Mutations in an antibody Fv against a YqaI-like protein

Target, a YqaI-like protein from Bacillaceae: MRDHPVIEQINRTGFPNMISQPVHAGIDYFGSEILAGDEIVIDENTGEVVLKENLEDYLVEVYEFRFTTAE

Starting Fv: VH: QVQLQESGPGLVKPSETLSLTCTVSGYSISSGGLRGWIRQPPGKGLEWIGSIFASGRTNYNPSLKTRVTISVDTSKNQFSLKLSSVTAADTAVYYCARNLRVPLPSGLVRMSGGFIWGQGTMVTVSS VL: QSALTQPPSASGSPGQSVTISCTGTSSDPRFLERVSWYQQHPGKAPKLMIYEVSKRASGVPDRFSGSKSGNTASLTVSGLQAEDEADYYCSSRLLGPRYVFGGGTKLTVL

The site centered on the target's helical V60 to Y63 and the adjoining E64, along with loop residues I27 to F30 and strand residue E48. The starting heavy chain made backbone hydrogen bonds to target E61 and V62, while the light chain met target Y29 and E48. Numbering is sequential along each chain, and binder residues are marked heavy or light. All structures and effects on binding were predicted, not measured. Each candidate was compared with the reference, the best design up to that point.

Engineered into the starting reference, heavy G32Y loosened predicted binding. This CDR-H1 glycine had grazed target V60, E61 and E64, and with tyrosine no reliable complex emerged. The loop may need glycine's small size or backbone freedom here.

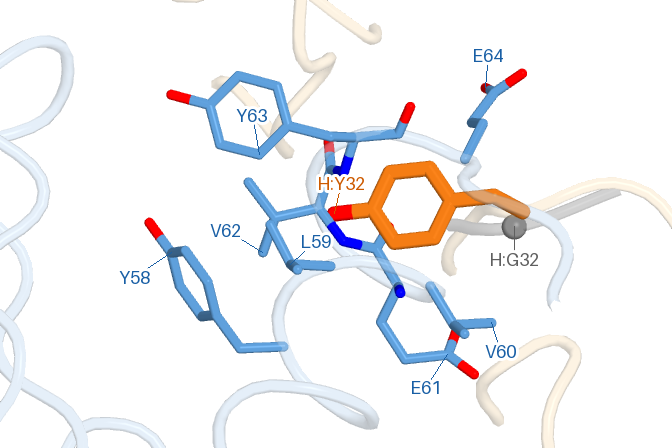
Heavy G32Y on the reference pose near target V60, E61 and E64, with the old side chain gray, the new one orange and target residues blue. Dashes in these pictures mark polar contacts in a single prediction; a bond that most other predictions lack is treated as absent in the text.

The next candidate was altered by heavy G32V + heavy V109A + light S27D + light G96F. Its modelled grip was thereby loosened, and its position became uncertain. Light G96 had shared a backbone hydrogen bond with target Y29, whereas the other sites only brushed the target. Either glycine replacement could have strained a loop, but neither was isolated.

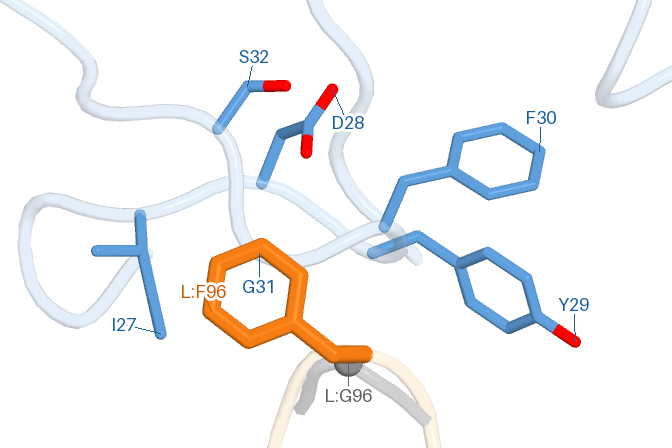
Light G96F on the reference pose beside target I27, Y29 and F30.

With heavy G32H + F53H + R110L present, the predicted hold loosened greatly, leaving no dependable pose. Heavy F53 in CDR-H2 had lain against target Y29, F30 and E61, and heavy R110 in CDR-H3 against target Y63. A more polar ring and a shorter chain may have covered these aromatics poorly, although heavy G32 was also replaced.

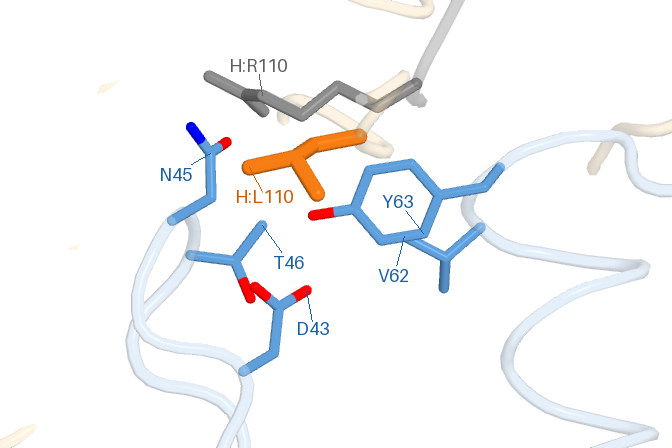
Heavy R110L on the reference pose near target N45, T46 and Y63.

Our model suggested that heavy R35K + L104F + P105D + S106G enhanced recognition of the target. Heavy L104 had rested on target Y63, and phenylalanine reached target N45 as well, plausibly through its broader face. The other new residues made no lasting contact. Heavy L34 gained a backbone hydrogen bond to target E61 as heavy S55 lost one, and heavy L108 left target F65. The mutations shared the credit, and this candidate became the reference.

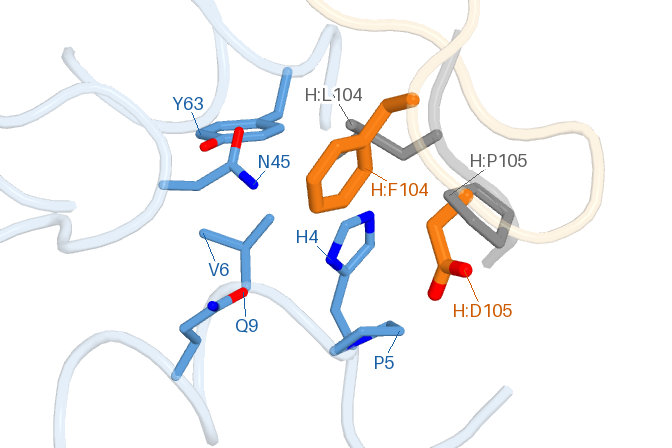
Heavy L104F + P105D near target N45 and Y63, with the old binder laid onto the new pose.

In comparison to that reference, heavy L108P + heavy M111L + light R93K showed a large loss of predicted affinity, with no credible placement. Heavy M111 had bonded backbone to backbone with target V62 and lain against V62 and E64. Light R93 had covered target Y29 and formed a salt bridge with E48. Similar side chains may not have reproduced these fits, or proline may have distorted CDR-H3.

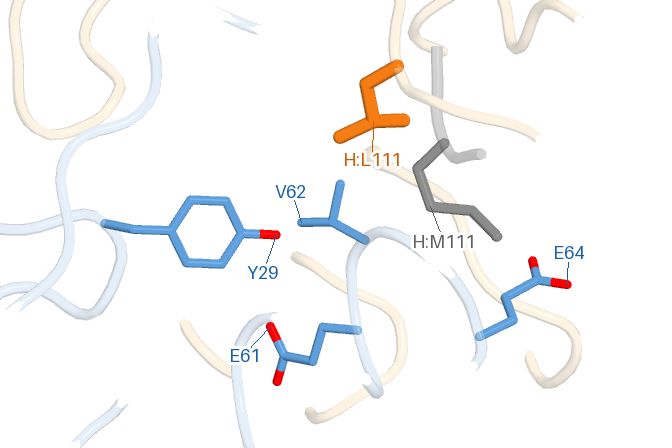
Heavy M111L near target E61, V62 and E64.

Introduced together, heavy L34Y + heavy R101Y + heavy L108P + light R34S sharply weakened computed binding, and the complex was unresolved. Heavy R101 and light R34 had formed salt bridges with target E64 and E48, respectively, which neutral residues cannot do. Heavy L34, whose backbone had bonded to target E61, changed too, so the cause stayed open.

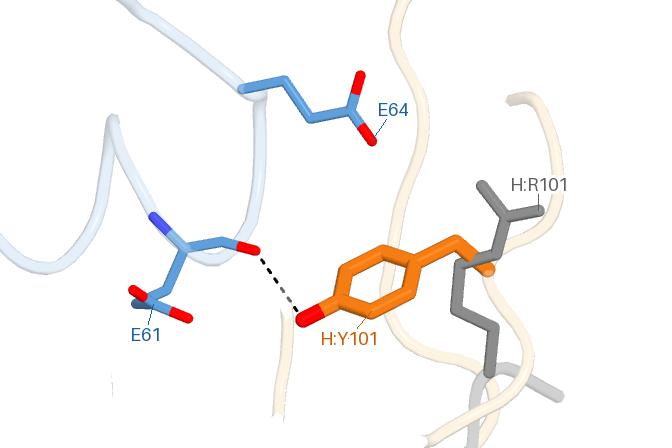
Heavy R101Y near target E61 and E64.

The binder was next altered by heavy R101P + light E33Y + light G96I + light P97I. Its predicted grip was much loosened, with no trustworthy pose. Proline removed the charge facing target E64. In CDR-L3, light P97 had rested on target F30 with light G96 close by, and branched isoleucines may have reshaped that loop.

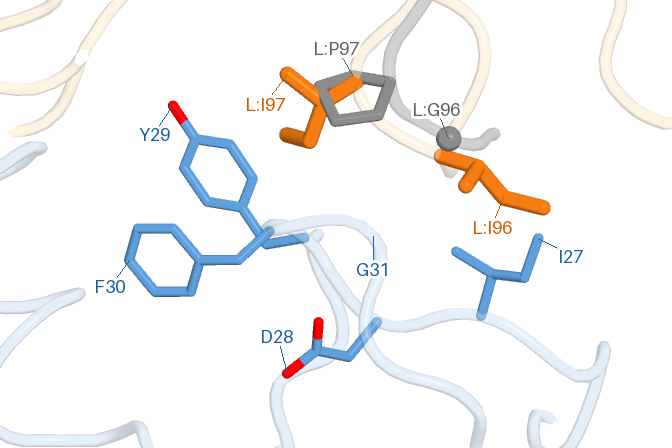
Light G96I + P97I on the reference pose beside target I27, F30 and G31.

Given heavy S31P + heavy N59R + light R30G, the modelled hold slackened greatly, and the Fv could not be placed reliably. Heavy S31 and N59 had only skimmed target E64 and F30, respectively. Light R30 had leaned on target G47 and hydrogen-bonded to its backbone. Loop stiffening, added bulk and the lost arginine could not be told apart.

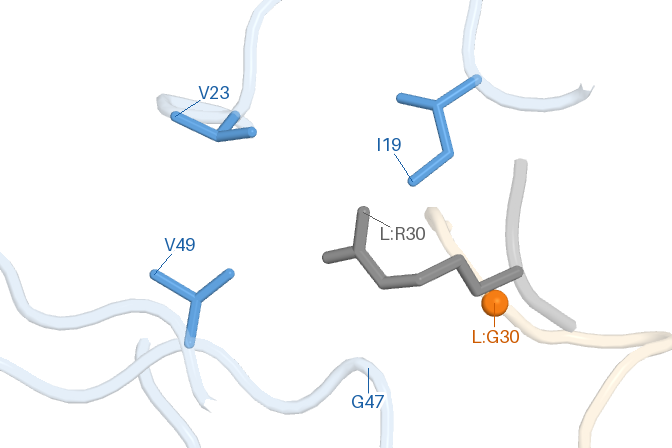
Light R30G on the reference pose near target V23 and G47.

Our model suggested that heavy G33R + heavy A54K + heavy F104L + light G96Y strongly hindered recognition. Heavy R33 formed a salt bridge with target E64, and heavy K54 added packing on V60 while still bonding to E61. However, the backbone bonds to E61 from heavy positions 33 and 34 vanished, and heavy L104 kept Y63 but lost N45. Light Y96 only grazed target I27. The added contacts apparently did not repay these losses.

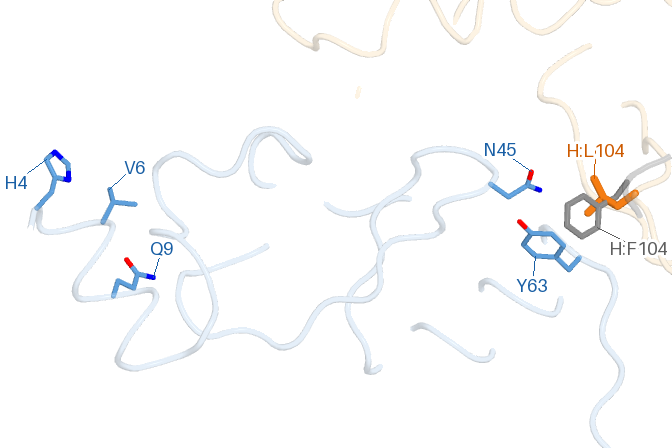
Heavy F104L near target N45 and Y63.

Relative to the reference, heavy Y27F + light R30G + light Y99F showed a gain in predicted affinity and became the new reference. Heavy position 27 lost its hydroxyl's bond to target E64, light position 30 let go of target G47, and light R34 lost its salt bridge with E48. Light position 99 had no steady contact before or after. These contacts did not explain the gain, but appeared dispensable. The earlier loss with light R30G therefore probably involved its accompanying mutations.

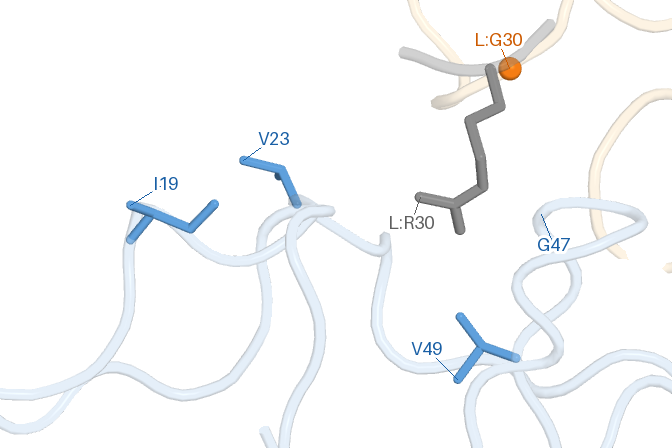
Light R30G near target V23, G47 and V49.

Engineered into this reference, heavy V109F left predicted binding about the same and was not kept. Valine had brushed target Y63 and E64, and phenylalanine brushed only Y63, while heavy R101 lost its packing on E64. The larger ring seemed to find no surface to fill.

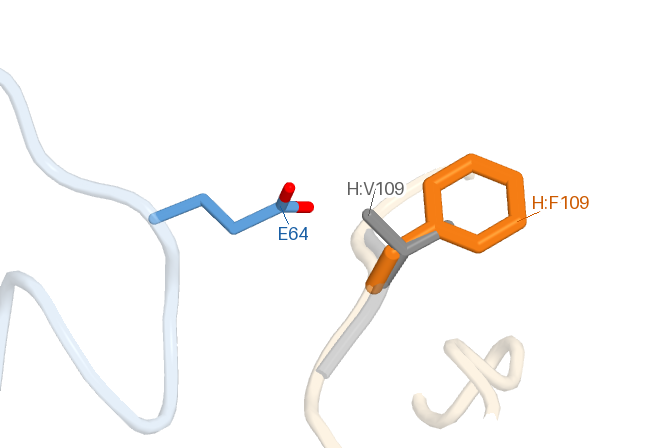
Heavy V109F near target E64.

The binder was then altered by heavy S31N + heavy G33S + heavy F53V + light P29I. Its computed grip was greatly loosened, and the pose shifted. Heavy V53 kept target E61 but lost Y29 and F30, as might be expected of a smaller side chain. Backbone bonds to E61 from heavy positions 33, 34 and 54 disappeared, and light position 29 left target V23 and H24. New contacts, including a salt bridge from heavy R57 to E61, did not compensate.

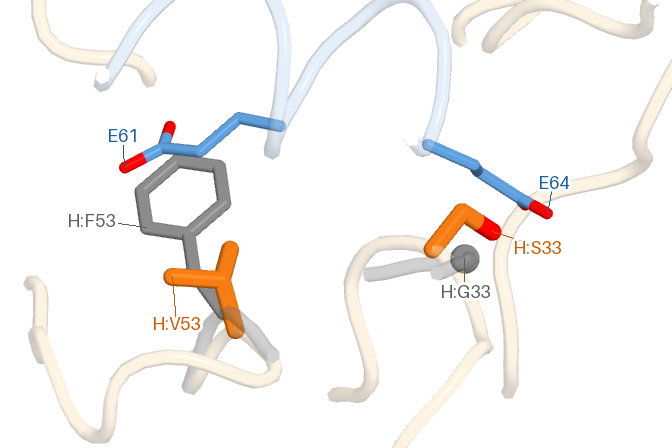
Heavy F53V + G33S near target E61 and E64, with the old binder laid onto the new pose.

With heavy L34S + S55G + R98G present, the expected hold loosened severely, and no convincing complex formed. Heavy L34 had bonded through its backbone to target E61, heavy S55 had touched D57, and heavy R98 had formed a salt bridge with E64. Losing that charge, or the support of these side chains for their loops, could have been responsible.

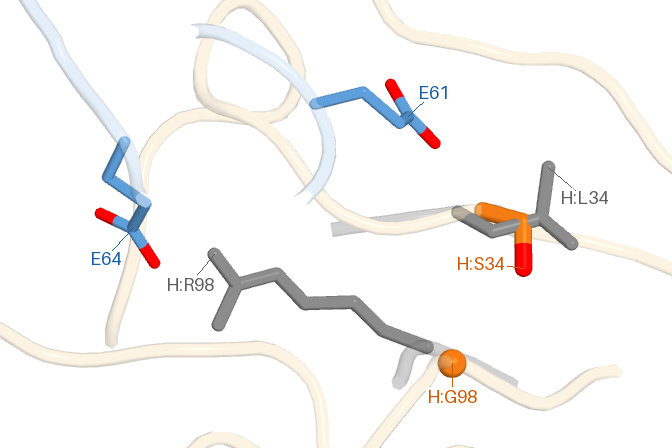
Heavy L34S + R98G near target E61 and E64.

Our model suggested that heavy R98L + heavy R101H + heavy F104M + light P29L greatly hindered recognition, leaving the pose in doubt. Both arginines had paired with target E64, and neither leucine nor a mostly neutral histidine would supply their charge. The rings of heavy F104, on target N45 and Y63, and light P29, on target V23 and H24, were also removed, so charge was only one possible cause.

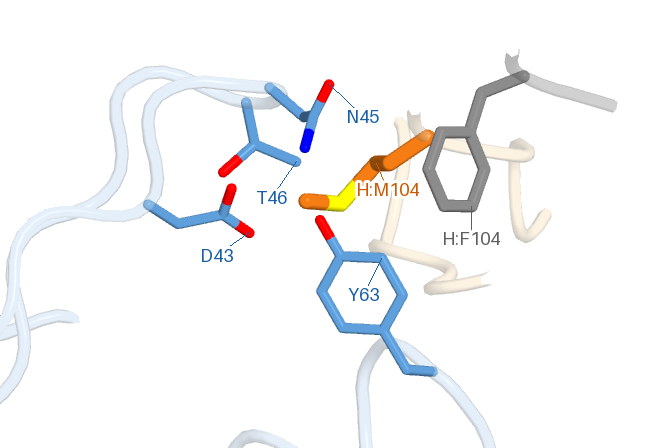
Heavy F104M on the reference pose near target N45 and Y63.

Compared with the reference, heavy L100E showed a gain in predicted affinity and was carried forward. Neither residue at this CDR-H3 position made steady contact with the target. Light L95 gained packing on target I27, and heavy S55 lost its packing on D57. An indirect effect on loop shape was possible, but the contacts gave no clear explanation.

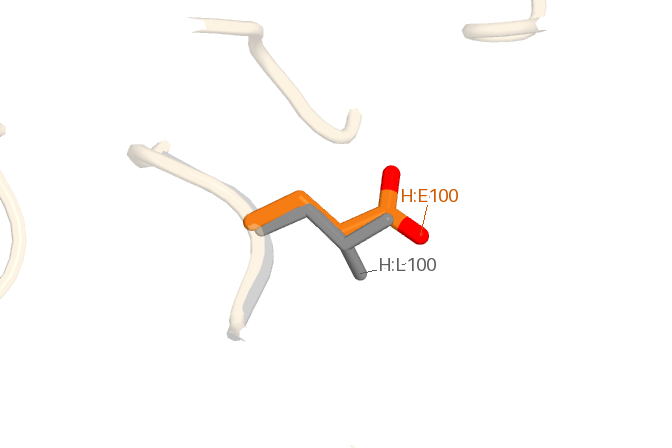
Heavy L100E, with no target residue close enough to be drawn.

Placed in the updated reference, heavy M111P greatly loosened predicted binding. Proline still lay against target V62 but lost the backbone hydrogen bond to it, consistent with having no amide hydrogen, and also lost E64. Neighboring heavy R110 came away from target N45, T46 and Y63. New bonds to E61 did not offset this, suggesting that this stretch of CDR-H3 anchored the interface.

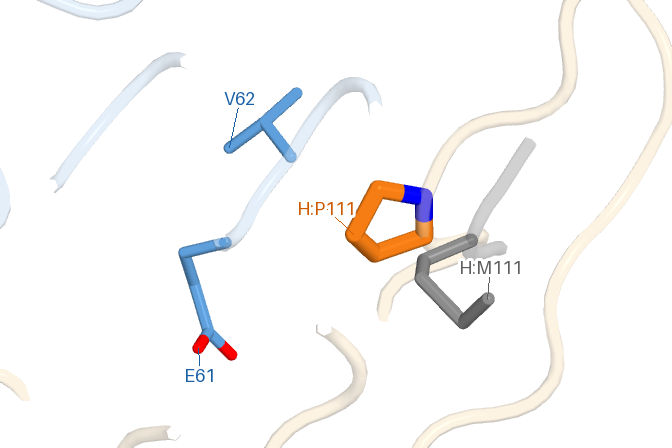
Heavy M111P near target E61 and V62, with the old binder laid onto the new pose.

The binder was altered by heavy L34I + heavy S55V + heavy R101E + light G96D. Its modelled grip was thereby much loosened, and the pose moved. Heavy E101 lost the arginine's salt bridge and packing with target E64, plausibly through charge repulsion. Heavy I34 no longer bonded to target E61, heavy V55 moved from near D57 onto N45, and light D96 only grazed Y29 and E61.

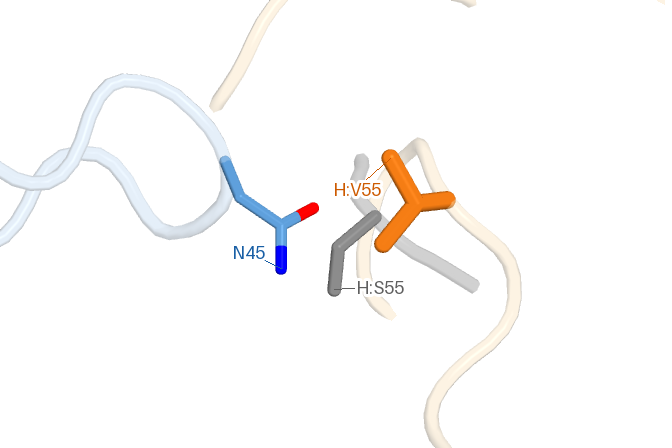
Heavy S55V near target N45, with the old binder laid onto the new pose.

The best design carried heavy Y27F + R35K + L100E + L104F + P105D + S106G and light R30G + Y99F. Its predicted binding was far better than the start's, with moderate confidence in the interface.

Final Fv: VH: QVQLQESGPGLVKPSETLSLTCTVSGFSISSGGLKGWIRQPPGKGLEWIGSIFASGRTNYNPSLKTRVTISVDTSKNQFSLKLSSVTAADTAVYYCARNERVPFDGGLVRMSGGFIWGQGTMVTVSS VL: QSALTQPPSASGSPGQSVTISCTGTSSDPGFLERVSWYQQHPGKAPKLMIYEVSKRASGVPDRFSGSKSGNTASLTVSGLQAEDEADYYCSSRLLGPRFVFGGGTKLTVL

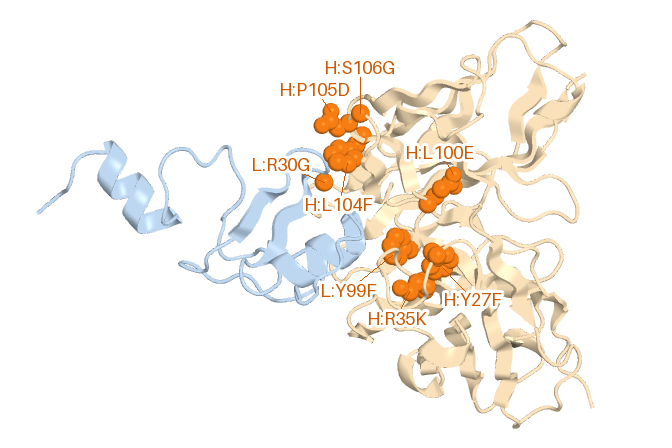
The final complex, with the target pale blue, the binder pale orange and side chains that differ from the start as orange spheres.

Overall, the predictions favored backbone hydrogen bonds to target E61 from heavy G33, L34 and A54, and to target V62 from heavy M111. They favored arginines facing the acidic residues: heavy R98 and R101 at E64, heavy R57 at D57 and light R93 at E48. The target's aromatics suited rings and long side chains, with heavy F53 on Y29 and F30, light P97 on F30, and heavy F104 and R110 on Y63. Heavy R110 also bonded to target N45, and light L95 covered I27. Glutamate was favored at heavy 100, away from direct contact. Many of these preferences rested on grouped mutations. The clearest things to avoid were tyrosine at heavy 32 and proline at heavy 111, and the predictions also disfavored combinations that removed the arginines at E64 or disturbed the backbone around E61.